# Mutating a minibinder against a short-chain dehydrogenase

The starting design was a 78-residue minibinder that lay with its strands and loops against a short-chain dehydrogenase from Pseudomonadota. All structures and binding changes described here were predicted by computation, and none was checked by experiment.

Target sequence: MDLGLEGRTAVVVGASKGIGRGIARALAAEGCNLFLLARNAEELAATARAITEEFGVSATPIAADVSDTASVSAAAAAVRAKVPEINILATSVGTAIRRQDRTITWSDADWQADIDIKVTGILRVIREFEGMIATDGSGRIVNITGASGLMTWMPALNYGMNNAAMIHASGYLAADMADRGITVNTVVPGIIGTEWREGWAGGMAGDQDKEDWLGEFCGGKGIIARRWGKVEEIGDAVAFLASDRASYITGTRMVVDGGLTANIR

Starting binder: MKQEIYRINDDHKFLVTLYDNGFEVDPYVEDGDEDGEGLFFSMPYDAEVRALDDDQLKARIKKKIGNPKLIDFIVENR

Computed backbone of the complex, before any changes:
């Protein structure tokens, strides 16, 4: 299937590693030129170089902190200085919350800081970039959320709340953007085997075969596929939603979870 | 309730929570922007489990957790 993405311009936020890097790689594989945003400039520059070397596209790293309005405004200005418009805005931003933290006991300031990254931070990015998104029917916003917005996992109250909010916001944003021909969708990943998670699984498996252990772990979580997903499998979903093949898809949530949430409905 | 942080390697740690009626193992995510969502394991101590001796309990836990030091800590503190 030709997705029609060759030569299009994408902004990928949270792009330095993990799922965000998988999104950037999937769009680059379809011929998109990229602007990559993340806080860690060195990791981001390394990701950008690797993408350009592998796929032959333009990949421009721009350090940015979504919790800081001036930082996001500066990143948007830097993109505008290079191109008159973009086609695709993809976000993959999360918070690093230790599970030992019972989030119901957090201060209001702790709650606000978490929300400022996962909810208002993403809305800030959309606000600062929307004026650059193409209005010729190719404009696409795709936000990564998470299965905790669809199911209850303790102790994950903040993740569940923030992901549920962003999943629901997709419909409101889609309605707001519709007269400009911009679609807005969310991808809802299940458990995805990032590099860090692969190391964690090795530690849990110990002396056992890691692949066998992982199959039992994922099956025990209710993942019908009995494996976790790959970052590439999320990137492929984003590339499809960002394509001309998805022009009638807006305001939706695309669940990519190997059946994880199928058993809670 | 007792909690202990166990290090697997330089980058990966577990948070072990011990209850009178079971245990829970979570990733202890402190470094970077990765999260451990969905990566927990718990086991209640029902009547069958309470009847197990230490070796039997270790064998039961090993079906789910392969790390010997983590297993030993859980069993020794039940």
């Amino acid at each position: 299937m030709d997705l029609g993405l060759e030569g299009r311009t994408a902004v990928v936020v949270g792009a330095s590693k993990g799922i965000g890097r998988g999104i950037a790689r999937a769009l680059a594989a379809e011929g998109c030129n990229l602007f990559l945003l993340a806080r860690n400039a060195e990791e981001l520059a390394a990701t950008a170089r690797a993408i350009t070397e592998e796929f032959g596209v333009s990949a421009t790293p721009i350090a940015a902190d979504v919790s800081d309005t001036a930082s996001v405004s500066a990143a948007a200005a830097a993109v505008r200085a290079k191109v008159p418009e973009i086609n695709i805005l993809a976000t993959s931003v999360g918070t690093a919350i230790r599970r030992q933290d019972r989030t119901i006991t957090w201060s209001d300031a702790d709650w606000q800081a978490d929300i400022d990254i996962k909810v208002t931070g993403i809305l800030r990015v959309i606000r600062e970039f929307e004026g650059m998104i193409a209005t010729d029917g190719s404009g696409r916003i795709v936000n990564i959320t998470g299965a905790s917005g669809l199911m209850t996992w303790m102790p994950a109250l903040n993740y569940g709340m923030n992901n549920a909010a962003m999943i629901h916001a997709s419909g409101y944003l889609a309605a707001d953007m519709a007269d400009r021909g911009i679609t807005v969708n969310t991808v809802v990943p299940g458990i995805i085997g990032t590099e860090w998670r692969e190391g964690w699984a090795g530690g849990m498996a110990g002396d056992q075969d890691k692949e066998d252990w992982l199959g039992e772990f994922c099956g025990g979580k209710g993942i019908i596929a009995r494996r976790w997903g790959k970052v590439e499998e999320i990137g492929d979903a984003v590339a499809f939603l960002a394509s001309d093949r998805a022009s009638y898809i807006t305001g939706t949530r695309m669940v990519v979870d190997g059946g994880l949430t199928a058993n809670i409905r | 309730m007792k909690q202990e942080i166990y290090r697997i390697n330089d980058d990966h740690k577990f948070l072990v929570t011990l209850y009178d009626n079971g245990f829970e193992v979570d990733p202890y995510v402190e470094d970077g922007d990765e999260d451990g969502e969905g990566l927990f394991f718990s086991m209640p101590y029902d009547a069958e489990v309470r009847a197990l001796d230490d070796d039997q309990l270790k064998a039961r836990i090993k079906k789910k957790i392969g790390n010997p030091k983590l297993i030993d800590f859980i069993v020794e503190n039940r």

The interface centred on a helical stretch of the target bearing W196, R197, W200, G203 and M204, which the binder covered with I8, H12, F14, V25, P27 and L39. An acidic binder loop, D33 to E37, reached target K17, S148, Y159 and R197. Binder residues K62 to N67 made hydrogen bonds, largely through backbone atoms, to target G203, M204, Q208 and W213.

Each mutant of the binder was built on and compared with the reference, the best design up to that point.

## D26Q and D35Q

Both aspartates formed salt bridges, D26 with target R99 and D35 with target R197, and D35 also rested against target Y159. The double mutant underperformed the starting design in silico and was dropped. It could not be placed reliably on the target, so its contacts were uncertain. Removing negative charge opposite two arginines was a plausible cause, though neither mutation was tested alone.

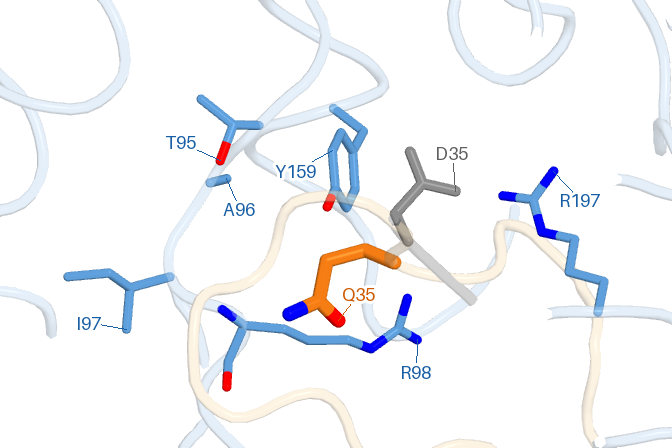
The D35Q site, with the old side chain in gray, the new one in orange and target residues, including R98, Y159 and R197, in blue. Throughout, dashed lines are the polar contacts of just the one model drawn; some don't hold up in repeat predictions, and the text doesn't count them.

## F40T and F41V

F40 hydrogen-bonded through its backbone to target K221, while F41, on the fourth strand, had no lasting contact with the target. This pair was predicted to strengthen binding greatly, and the mutant became the reference.

T40 kept the backbone bond, V41 packed against target M204 and F217, and binder H12 gained a hydrogen bond to the backbone of target W200. Valine favors strands and may have fitted this hydrophobic patch better than phenylalanine, but the gain could not be divided between the mutations.

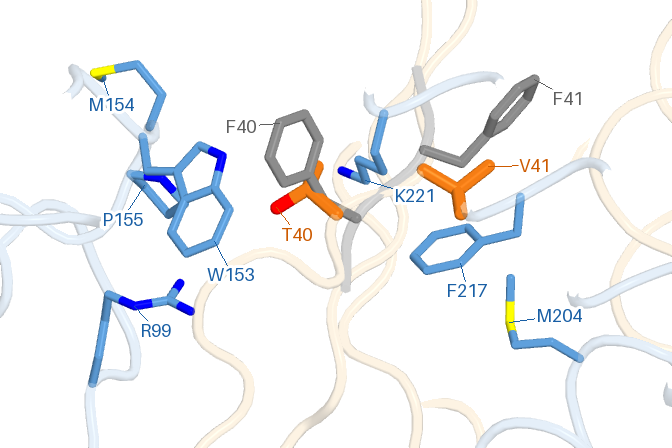
F40T and F41V, shown with target residues including M204, F217 and K221.

## G36T and K62R

G36, in the acidic loop, only grazed target R197, and K62, on the second helix, made a backbone hydrogen bond to target Q208. The mutant outperformed the reference in silico, and both mutations were carried forward.

T36 now lay against target W196. R62 kept the backbone bond, packed against Q208 and formed a salt bridge with target D207, a pairing well suited to arginine's guanidinium group. Either site, or both, could have supplied the benefit.

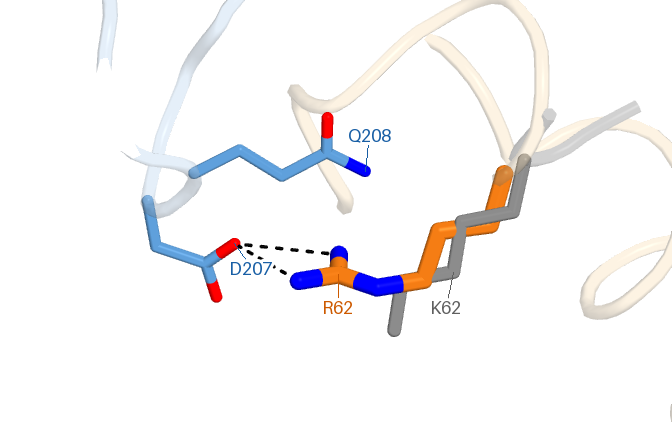
K62R beside target D207 and Q208.

## V25N

V25, on the third strand, sat against target M204. Asparagine here was predicted to destabilize the complex severely, so valine stayed. The mutant had no dependable binding pose. A polar amide probably made a poor neighbor for methionine, since burying it costs hydrogen bonds to water, and asparagine also suits strands less well.

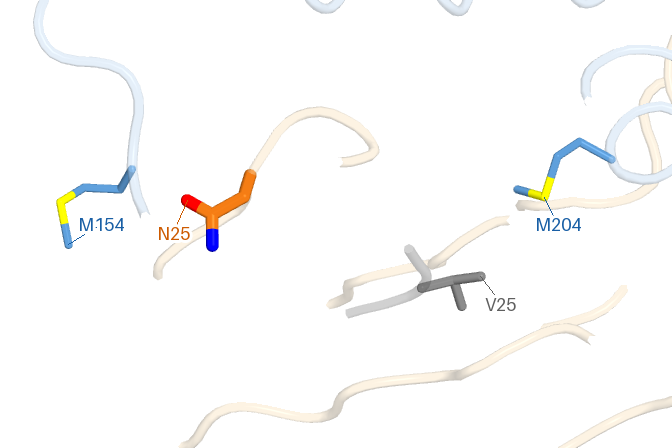
V25N overlaid on the reference pose, with target M154 and M204.

## D26T and V41I

In the current reference, D26 formed its salt bridge with target R98, and V41 touched target M204 and F217. Together the mutations were predicted to weaken binding, and neither was kept.

T26 had no persistent partner. I41 retained valine's contacts and added target W213, while binder L70 reached target M204 and binder F14 lost target G203. The missing salt bridge or crowding by the larger isoleucine might have been responsible.

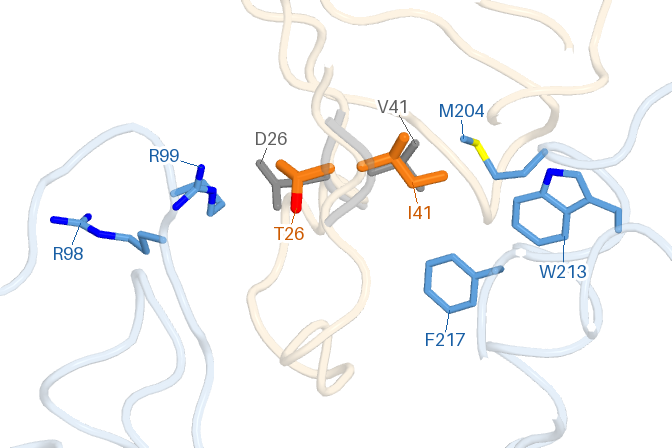
V41I and D26T with target R98, R99, M204, W213 and F217.

## G66M and N67Q

Both loop residues made main-chain hydrogen bonds with target M204, and N67 also bonded to the backbone of target G203 and touched G206. In silico, the mutant underperformed by a wide margin and was discarded. No trustworthy pose emerged. Glycine allows backbone angles that methionine disfavors, so the loop may have lost its shape, although the longer amide at 67 could also have contributed.

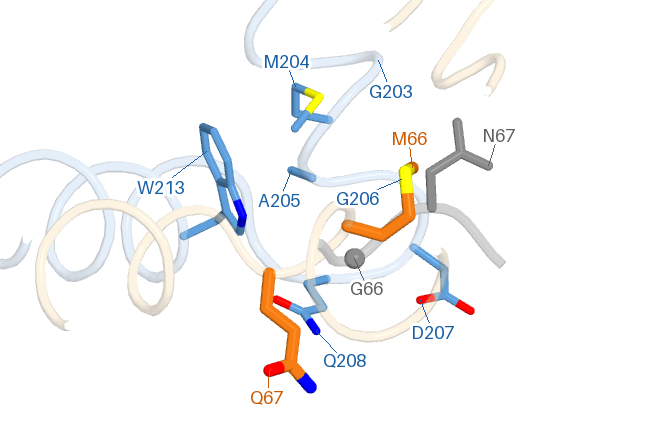
G66M and N67Q overlaid on the reference pose, with target G203 through Q208 and W213.

## E34V

E34 paired with target K17 and leaned on target W196. Valine left predicted binding essentially unchanged, and the reference stood. V34 kept the tryptophan contact without the salt bridge, suggesting that this charge pair added little overall.

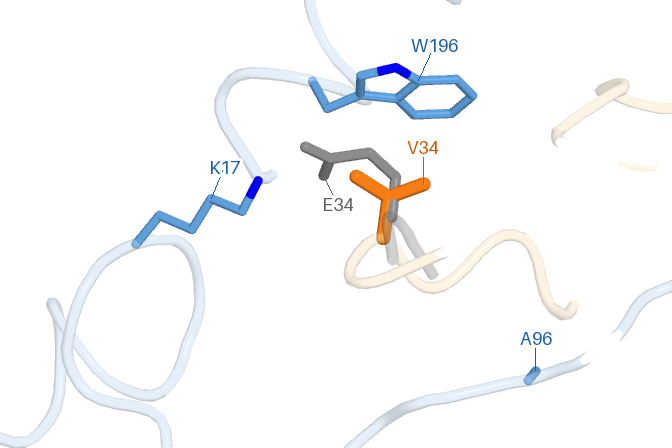
E34V with target K17, A96 and W196.

## R62P and K64R

R62 engaged target D207 and Q208, and K64 made a backbone hydrogen bond to target W213. A large destabilization of the complex was predicted, and the mutant was set aside.

P62 lost steady contact, whereas R64 kept its bond and touched target F217. Binder K63 picked up a backbone bond to target Q208, but binder I65 and P68 parted from target M204 and D207, respectively. Proline removed the salt bridge and may have distorted the helix and following loop, though its effect was not separated from that of K64R.

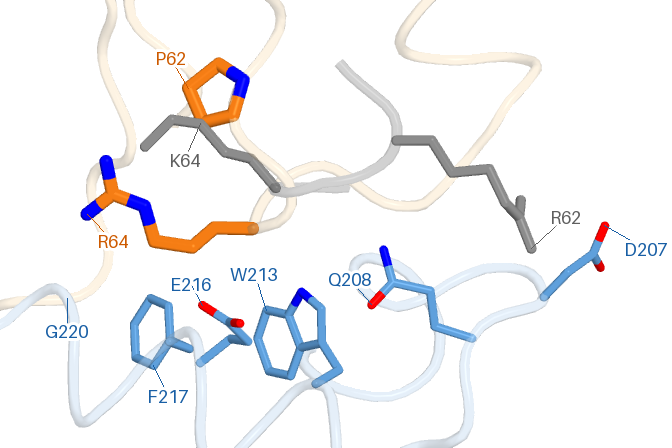
K64R and R62P with target residues including D207, Q208, W213 and F217.

## F14V

F14, on the second strand, lay across target W200, G203 and M204. Valine was predicted to strengthen binding, and this mutant took over as the reference.

V14 itself only brushed W200 and M204. Elsewhere, binder I8 reached target M204, binder N9 bonded to the backbone of target G199, and binder Y28 met target Q100, while binder D11 lost a backbone bond to target W196. Removing the bulky ring perhaps let the neighboring strand settle closer.

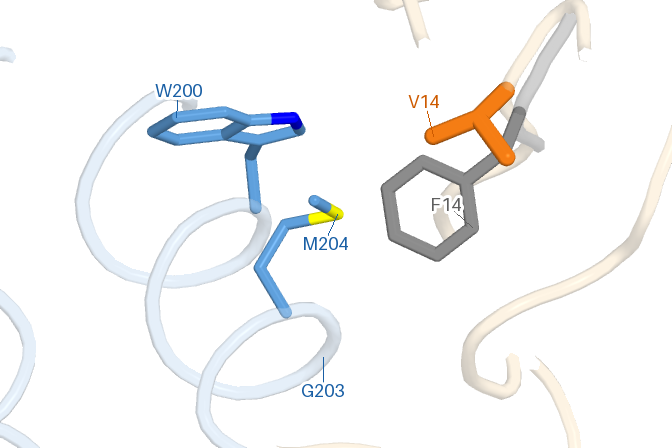
F14V facing target W200, G203 and M204.

## D26I and L70V

By now D26 had no stable target partner, while L70, on the third helix, touched target M204. The mutant performed on a par with the reference in silico and was not adopted.

I26 skimmed target R99, and V70 fell short of the target. Binder N67 lost its bonds to target G203 and M204, and the contact between binder Y28 and target Q100 disappeared. The contacts did not explain why these losses were tolerated.

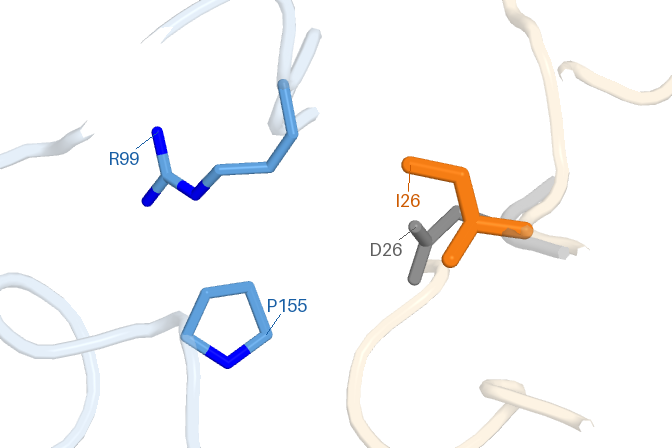
D26I with target R99 and P155.

## L39R

L39, in the loop before the fourth strand, nestled among target R197, W200 and F217. Arginine was predicted to weaken binding sharply, and leucine was retained.

The new side chain kept those neighbors and reached target I191, but brought its positive charge close to R197. Among other shifts, binder E37 lost its backbone bond to that arginine. The site seemed to suit a moderately sized nonpolar residue, with charge repulsion probably adding to the penalty.

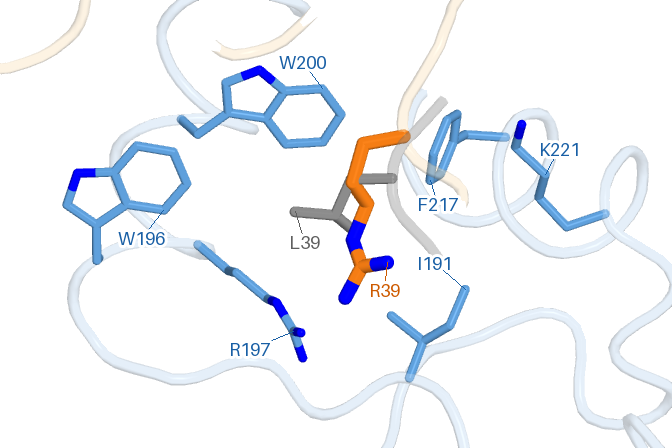
L39R among target residues including I191, R197, W200 and F217.

## Y28T and L39E

Y28 rested on target Q100, and L39 occupied its site between target R197, W200 and F217. This mutant heavily underperformed the reference in silico and went no further.

E39 formed salt bridges with target R197 and K221, and T28 made only glancing contact with target W196. The whole binder shifted, pulling its P27 off target W196 and W200 and its V29 off W196. Complementary charge apparently could not make up for lost hydrophobic packing, although Y28T may have shared the blame.

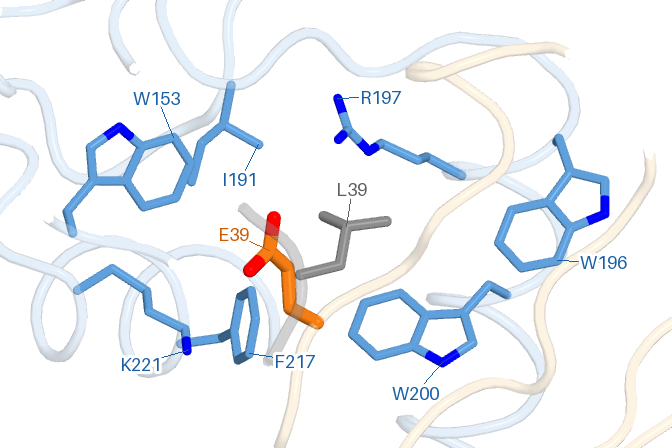
L39E among target residues including R197, W200, F217 and K221.

## N67L

N67 hydrogen-bonded to the backbones of target G203 and M204. With leucine, the predicted stability of the complex hardly moved, so the reference remained.

L67 gave up those bonds and packed against target G206, and binder Y28 and L70 lost their contacts. A new main-chain bond between binder G66 and target D207 may have helped compensate.

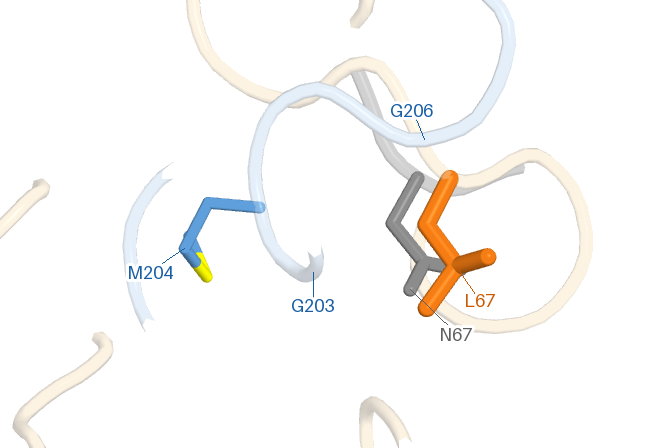
N67L next to target G203, M204 and G206.

## E34F and L39F

E34 contacted target K17 and W196, while L39 contacted target R197, W200 and F217. The two phenylalanines were predicted to destabilize the complex markedly and were rejected.

F34 lay against target W196 and R197, and F39 extended to target I191 and W228. However, binder D35 lost its salt bridge to R197, and binder T36 left W196. The rings probably displaced the loop. The earlier mutants made position 39 the likelier culprit, without clearing F34.

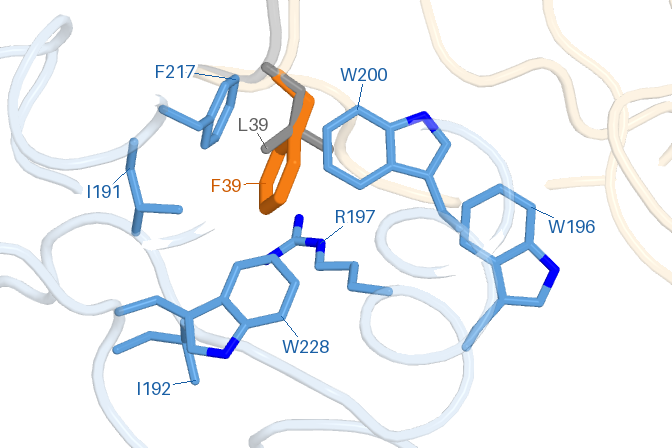
L39F with target residues including I191, R197, W200, F217 and W228.

## H12Q and V29Q

H12 packed along target W196, G199 and W200 and bonded to both tryptophans' backbones, while V29 touched W196. Predicted binding stayed about level, and the mutations were not carried forward.

Both glutamines reproduced the old contacts, and changes elsewhere included a salt bridge from binder D33 to target R39. Glutamine's amide could apparently stand in for histidine as a hydrogen-bonding group.

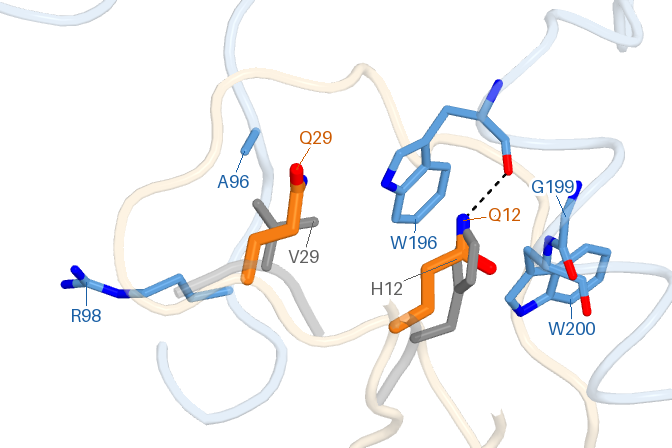
H12Q and V29Q with target residues including W196, G199 and W200.

## The design with F14V, G36T, F40T, F41V and K62R

The best design carried these five mutations and far outperformed the start in silico, with a confidently modelled interface.

Final binder: MKQEIYRINDDHKVLVTLYDNGFEVDPYVEDGDEDTEGLTVSMPYDAEVRALDDDQLKARIRKKIGNPKLIDFIVENR

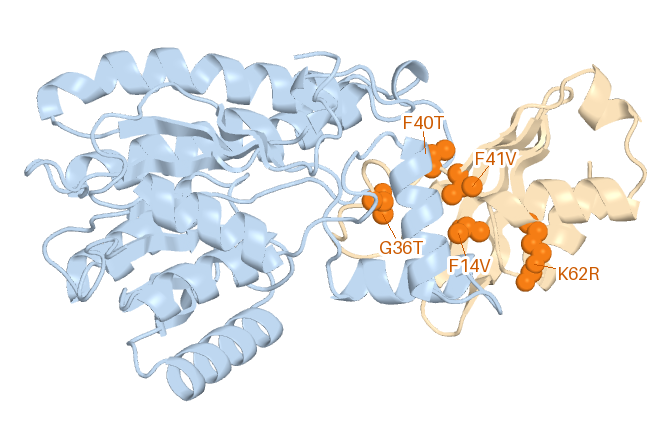
The whole final complex, with the target in pale blue, the binder in pale orange and side chains that differ from the start as orange spheres.

The predictions favored a binder that covered target W196, W200, M204 and F217 with modestly sized nonpolar side chains: leucine at 39, valine at 25 and 41, and valine over phenylalanine at 14. Around these, the best design had a hydrogen-bonding residue at 12, threonines at 36 and 40, aspartate at 35 opposite target R197, arginine at 62 opposite target D207, and glycine at 66. Only the preferences at 14, 25 and 39 were isolated by single mutations.

Binder positions 29, 34, 67 and 70 each tolerated a substitution. The predictions argued against a polar residue at 25, charge or an aromatic ring at 39 and, less certainly, proline at 62 or a bulky residue at 66. Extra contacts generally did not pay when they disturbed the surrounding interface.